# Reading a nanobody interface with NapD

The target is the chaperone NapD from Halomonas: MSDQLLHIISFIVHARPEALKQTAEWITQHSIGEVMGEDAAGKLVVVAEHTDEQQLLALMDHVREQPGVIDAAFVYHEVVDALTADEPHVQEGEQ

The starting binder is a 112-residue nanobody (VHH): EVQLVESGGGLVQAGGSLRLSCVASGITISGRKMAWYRQPPGNERDWVATIGRYGTKYADSVKGRFTVSRDNAKNTLYLQMNSLEPEDTATYYCWDFHNPIWGQGTLVTVSS

The site on NapD runs from the end of a helix (I27 to H30), through a short loop (S31 to G33), into a strand (E34 to M36). Nearby strands supply V47, E49 and H50, and a later loop supplies A85 and D86. The target thus offers exposed backbone around the helix end, next to an acidic patch made of E34, E49 and D86.

In the starting binder, K33 of CDR1, F97 of CDR3 and framework residues Y37 and W47 gather around the helix end, while R53 and Y54 of CDR2 face the acidic patch. Residues are numbered sequentially along each chain, not by an antibody scheme.

All structures here are computed, as is every judgment of whether a swap strengthens, weakens or maintains binding; nothing is measured. Each trial starts from the best design so far, called the template, and is compared with it.

## The acidic patch and the helix end

Trial 1 makes the swap R53Y, and the design ranks far lower. Binder R53 forms salt bridges with target E49 and D86. Tyrosine keeps the backbone hydrogen bond to target E34 and settles against target I8, A85 and H89, but it has no charge to pair with the acids. The new packing apparently cannot repay that loss, and R53 stays.

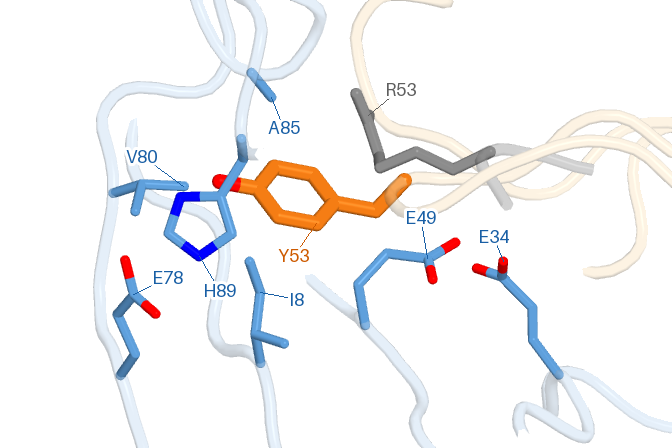
R53Y near target I8, E34, E49, A85 and H89, with the old side chain in gray, the new one in orange and target residues in blue. Only one of the repeated predictions is pictured each time, with dashes for its possible hydrogen bonds; the text counts only contacts that most of the models share.

Trial 2, K33D/G52Q/Y54A/F97Y, gives a much poorer predicted binder and is dropped. The variant cannot be placed reliably, so only the old contacts guide us. Binder K33 hydrogen-bonds to the backbone of target I27, T28, S31 and G33, and a short, negative aspartate is unlikely to do the same. Alanine also removes the binder's Y54 ring from target M36 and V47. Either could matter, but the four swaps cannot be judged separately here.

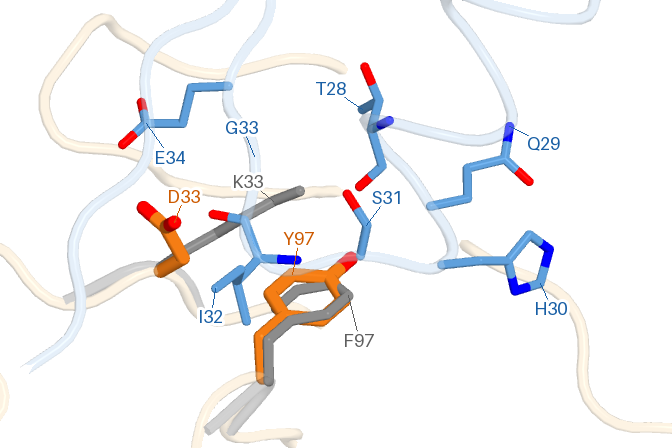
F97Y and K33D, with the variant laid onto the earlier design's pose beside target T28 to E34.

Trial 3 takes F97Y alone, and it ranks better. The ring still lies against target Q29, H30, S31 and I32, while its new hydroxyl hydrogen-bonds to the backbone of target T28 and Q29. The gain probably comes from adding polar contacts without giving up packing. Y97 enters the template, showing that a useful swap can hide inside a losing combination.

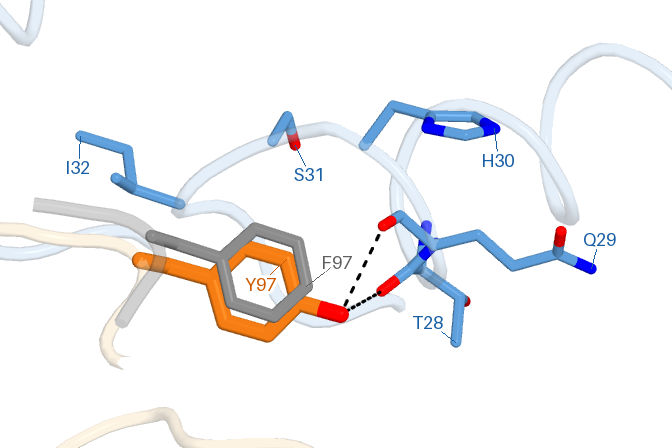
F97Y beside target T28, Q29, H30, S31 and I32.

## The strand and the edges of the site

With Y54R/G55T in trial 4, the modelled interface improves. Like the tyrosine before it, binder R54 touches target M36 and V47 and makes a backbone hydrogen bond to target E34, but it adds salt bridges with E34 and E49. Where glycine only grazed target E34, T55 hydrogen-bonds to it through backbone and side chain, and also rests on target M36. Both swaps suit an acidic surface with a hydrophobic border. They join the template together and share the credit.

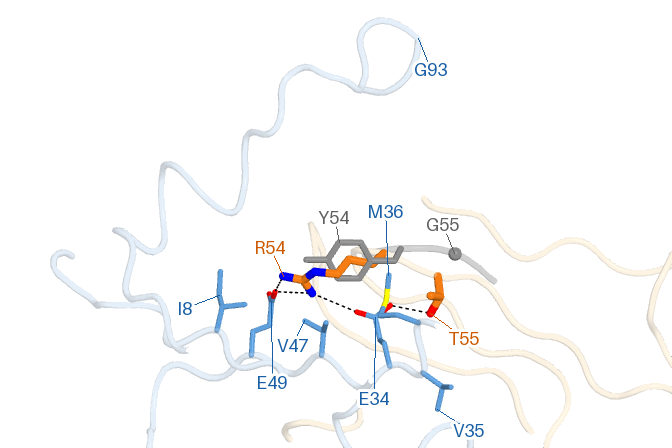
Y54R and G55T with target E34, V35, M36, V47 and E49.

Trial 5 introduces I29F/K57N and ranks about level with the template. Neither isoleucine nor phenylalanine at binder position 29 makes a lasting contact in these models, and N57 leans on target T28 just as lysine does. With the contacts so similar, the tie is unsurprising. Neither swap is kept.

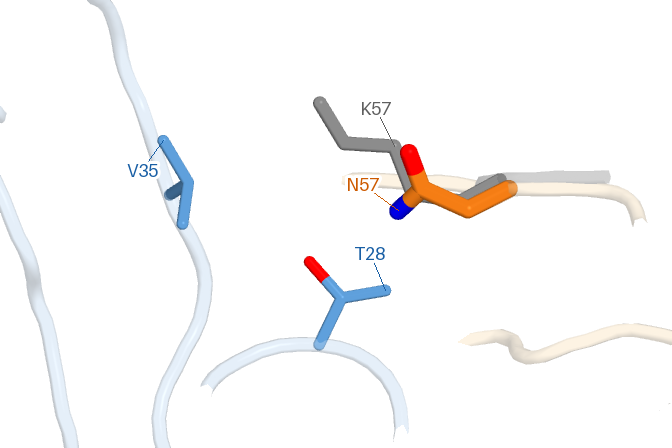
K57N next to target T28 and V35.

For S30G/R54Y/T55G/H98F, trial 6, the predicted effect is strongly negative. Reverting binder positions 54 and 55 removes the salt bridges and hydrogen bonds gained in trial 4, which probably explains part of the fall. In addition, G30 loses serine's faint touch on target D86, and F98 lies against target H50 and T51, where histidine lay against I32 and H50. Their shares are unknown, and the template stands.

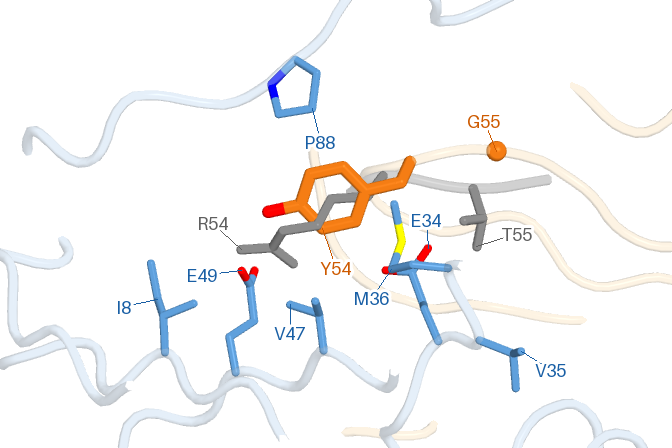
R54Y and T55G among target E34, M36, V47 and E49.

Trial 7, R32Y/Y58A, ranks worse and is set aside. Neither binder position holds a steady contact with NapD before or after, so the contacts do not explain the result. Removing the large Y58 ring might loosen the support for CDR2, but that is conjecture.

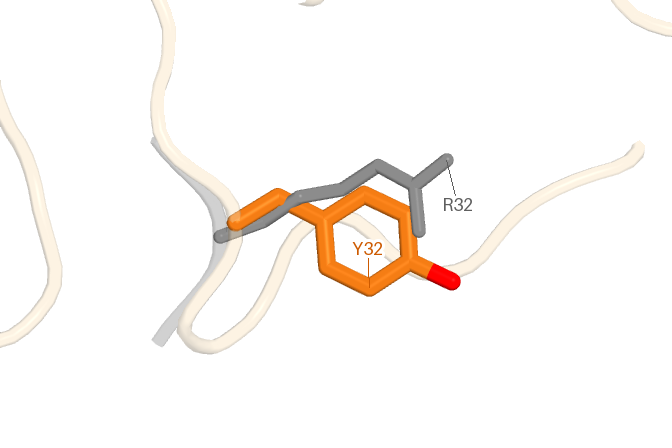
R32Y, with no target residue close enough to be drawn.

## The binder's charged side chains and their surroundings

In trial 8, K33L alone ranks far worse, and the binder no longer finds a dependable position on the target. Binder K33 donates hydrogen bonds to the backbone of target I27, T28, S31 and G33. The end of a helix exposes carbonyl oxygens that suit an ammonium group, and leucine has nothing to offer them. Together with trial 2, this suggests that K33 anchors the complex. The template keeps it.

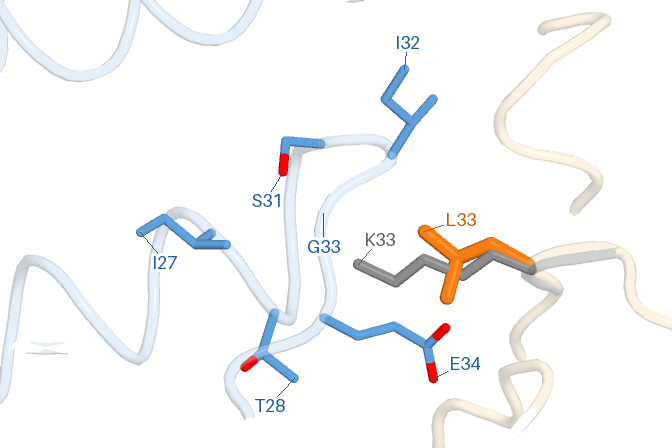
K33L, with the variant laid onto the earlier design's pose near target I27, T28, S31 and G33.

Trial 9 tries R54K, which makes a poorer predicted binder. Lysine retains the backbone hydrogen bond to target E34 and the contact with M36, but loses the salt bridges to target E34 and E49 and the packing against V47. Positive charge alone therefore seems insufficient. Arginine is longer and ends in a broad guanidinium group, which probably lets it span the acids, and it remains in place.

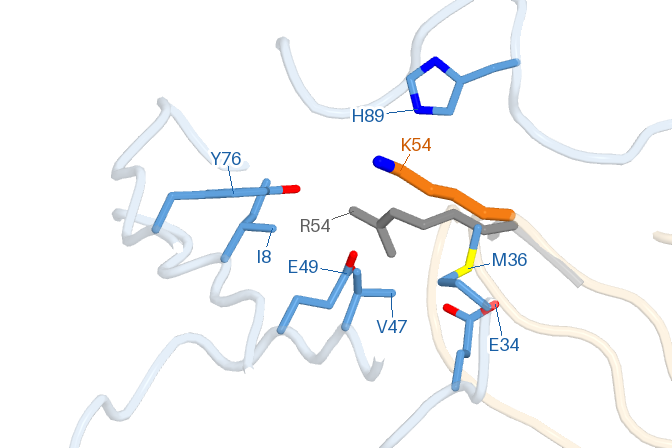
R54K facing target E34, M36, V47 and E49.

The predicted effect of P100R in trial 10 is neutral. Neither proline nor arginine at this CDR3 position engages NapD steadily. An extra positive charge seems to bring little when it has no partner, even against an acidic site, and the swap is not adopted.

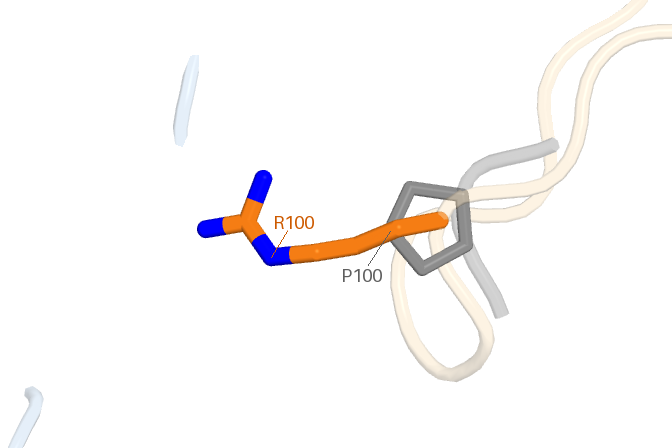
P100R, with no target residue near enough to show.

Trial 11 isolates K57N, and the ranking hardly moves. Both side chains rest against target T28, as in trial 5, so this contact does not appear to need lysine's charge or length. With nothing gained, K57 stays.

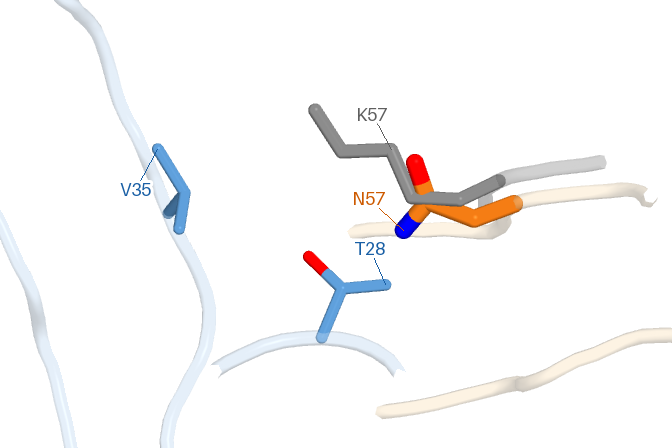
K57N alongside target T28 and V35.

## CDR2 along the strand

Under S30N/R53K/R54G/T55L, trial 12, the modelled interface deteriorates sharply. Binder K53 still pairs with target E49 but gives up D86 and A85. G54 retains only its backbone hydrogen bond to target E34, while L55 and N30 make no stable contact. Elsewhere, binder W47 leaves target T28, although binder K33 and H98 pick up contacts with target E34 and E49 respectively. The thinning of the CDR2 network is the likeliest cause, with no single swap isolated. All four are discarded.

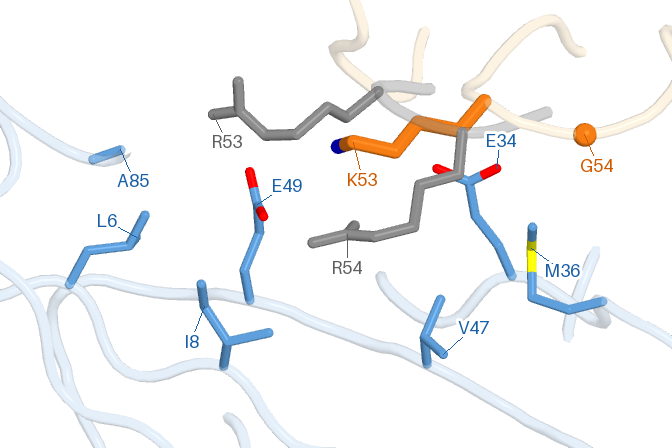
R53K and R54G near target E34, M36, V47, E49 and A85.

Trial 13 pairs G52K/R53K and ranks much lower. Glycine at binder position 52 scarcely reaches the target, whereas K52 forms salt bridges with target E34 and E49. Its neighbours lose ground, however: binder R54 gives up its salt bridge to target E34, and neither position 53 nor 54 keeps its backbone hydrogen bond there. K53 holds target E49 but trades A85 and D86 for packing against E87 and P88. The added lysine may crowd the loop and compete for acids already in use. The template is unchanged.

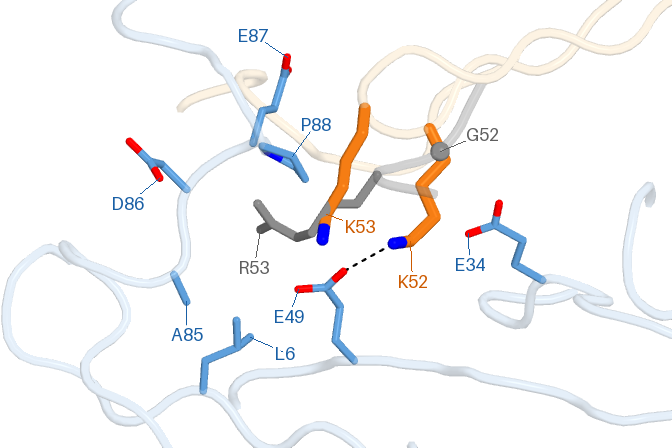
R53K and G52K with target E34, E49, A85, D86, E87 and P88.

T50V, in trial 14, leaves the ranking essentially where it is. Threonine and valine are similar in shape, and each only brushes target T28. Binder W47 loses its own contact with that residue at no evident cost. The hydroxyl at position 50 seems dispensable, but valine offers no advantage and is not carried forward.

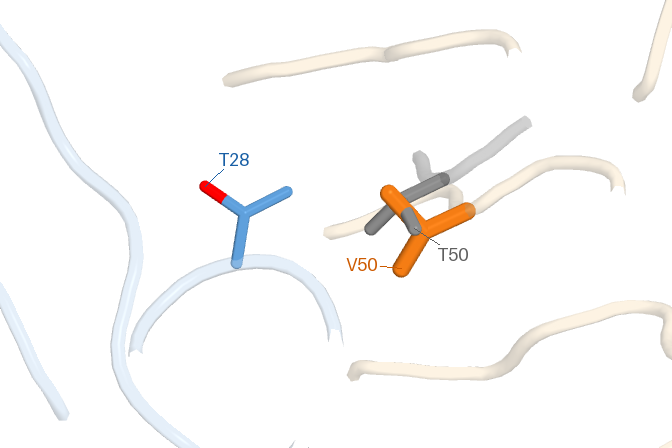
T50V beside target T28.

## CDR1 and CDR3 around target H50 and T51

Trial 15 combines I29F/R32Y/H98Y/P100R and yields a better predicted binder. F29 now nestles against target L6, T51 and A82, where isoleucine had no steady contact. Y98 gives up histidine's contact with target I32, keeps H50, and both packs against and hydrogen-bonds to T51. Y32 only skims target E49, R100 remains unengaged, and binder framework residue N72 gains a hydrogen bond to target D86.

All four swaps enter the template. F29 made no lasting contact in trial 5, so its fit here may depend on the accompanying swaps, perhaps on Y98, which meets the same target threonine. No trial separates their contributions.

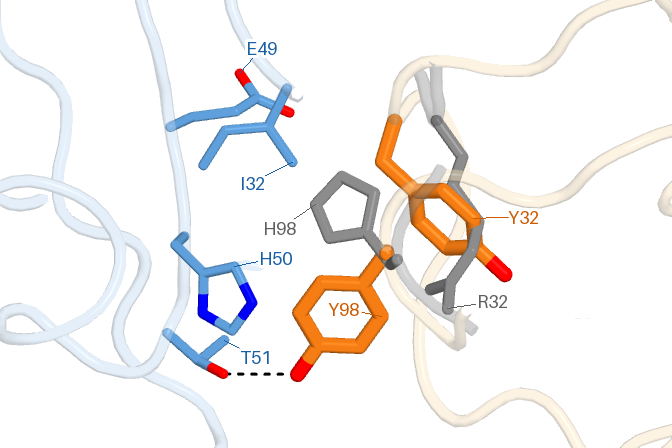
H98Y and R32Y around target I32, E49, H50 and T51.

Trial 16 makes the swap G31E, and the predicted effect is negative. Binder G31 sits at the fringe of target E49 and D86, while glutamate finds no steady partner. Other contacts also disappear: binder R53 with target A85, binder N72 with target D86, and the packing of binder Y98 on target T51. A larger, negative residue beside these acids plausibly shifts the surrounding loops, through repulsion or the loss of glycine's flexibility. G31 is retained.

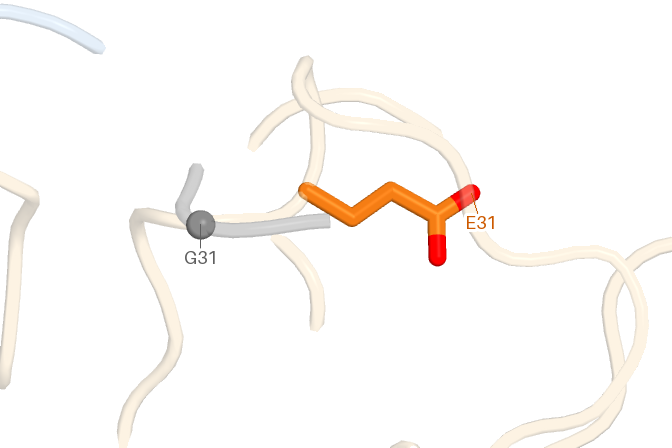
G31E, with the old binder laid onto the new pose and no target residue close enough to be drawn.

## The whole interface

The best design is the template from trial 15. It carries I29F/R32Y/Y54R/G55T/F97Y/H98Y/P100R and ranks far higher than the starting nanobody.

Its sequence is: EVQLVESGGGLVQAGGSLRLSCVASGITFSGYKMAWYRQPPGNERDWVATIGRRTTKYADSVKGRFTVSRDNAKNTLYLQMNSLEPEDTATYYCWDYYNRIWGQGTLVTVSS

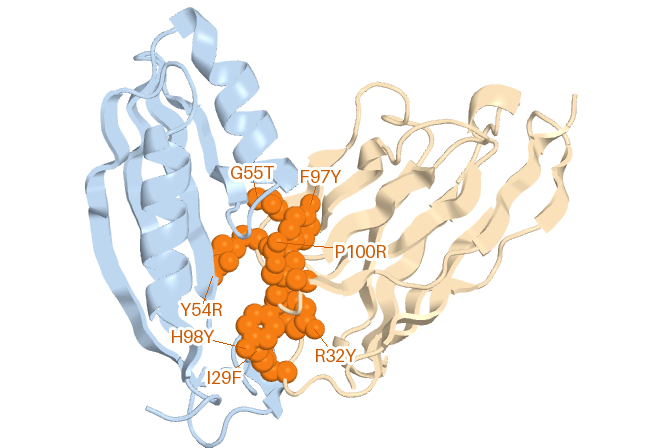
The final complex, with the target in pale blue, the binder in pale orange and side chains that differ from the start as orange spheres.

At NapD's helix end, the predictions favor side chains that hydrogen-bond to exposed backbone. Lysine at binder position 33 appears central, and tyrosine is preferred to phenylalanine at 97, where it keeps the aromatic packing and adds a hydroxyl. Framework Y37 and W47 sit alongside them, though neither is varied here.

At the acidic patch, the predictions favor arginine at binder positions 53 and 54, reaching target E34, E49 and D86 while the CDR2 backbone stays bonded to E34. Threonine at 55 is favored in company with R54. Around target T51, the binder's aromatic F29 and Y98 extend the interface, although the evidence supports them only as part of a combination.

The predictions argue against replacing binder K33, removing the charge at 53, shortening R54 to lysine or placing glutamate at 31. Glycine is also the safer choice at 52, since both combinations that enlarge it rank far lower. The swaps tried at 50, 57 and 100 make little difference on their own. Across this site, added charge is expected to help binding only where it reaches a partner and leaves the neighbouring hydrogen bonds intact.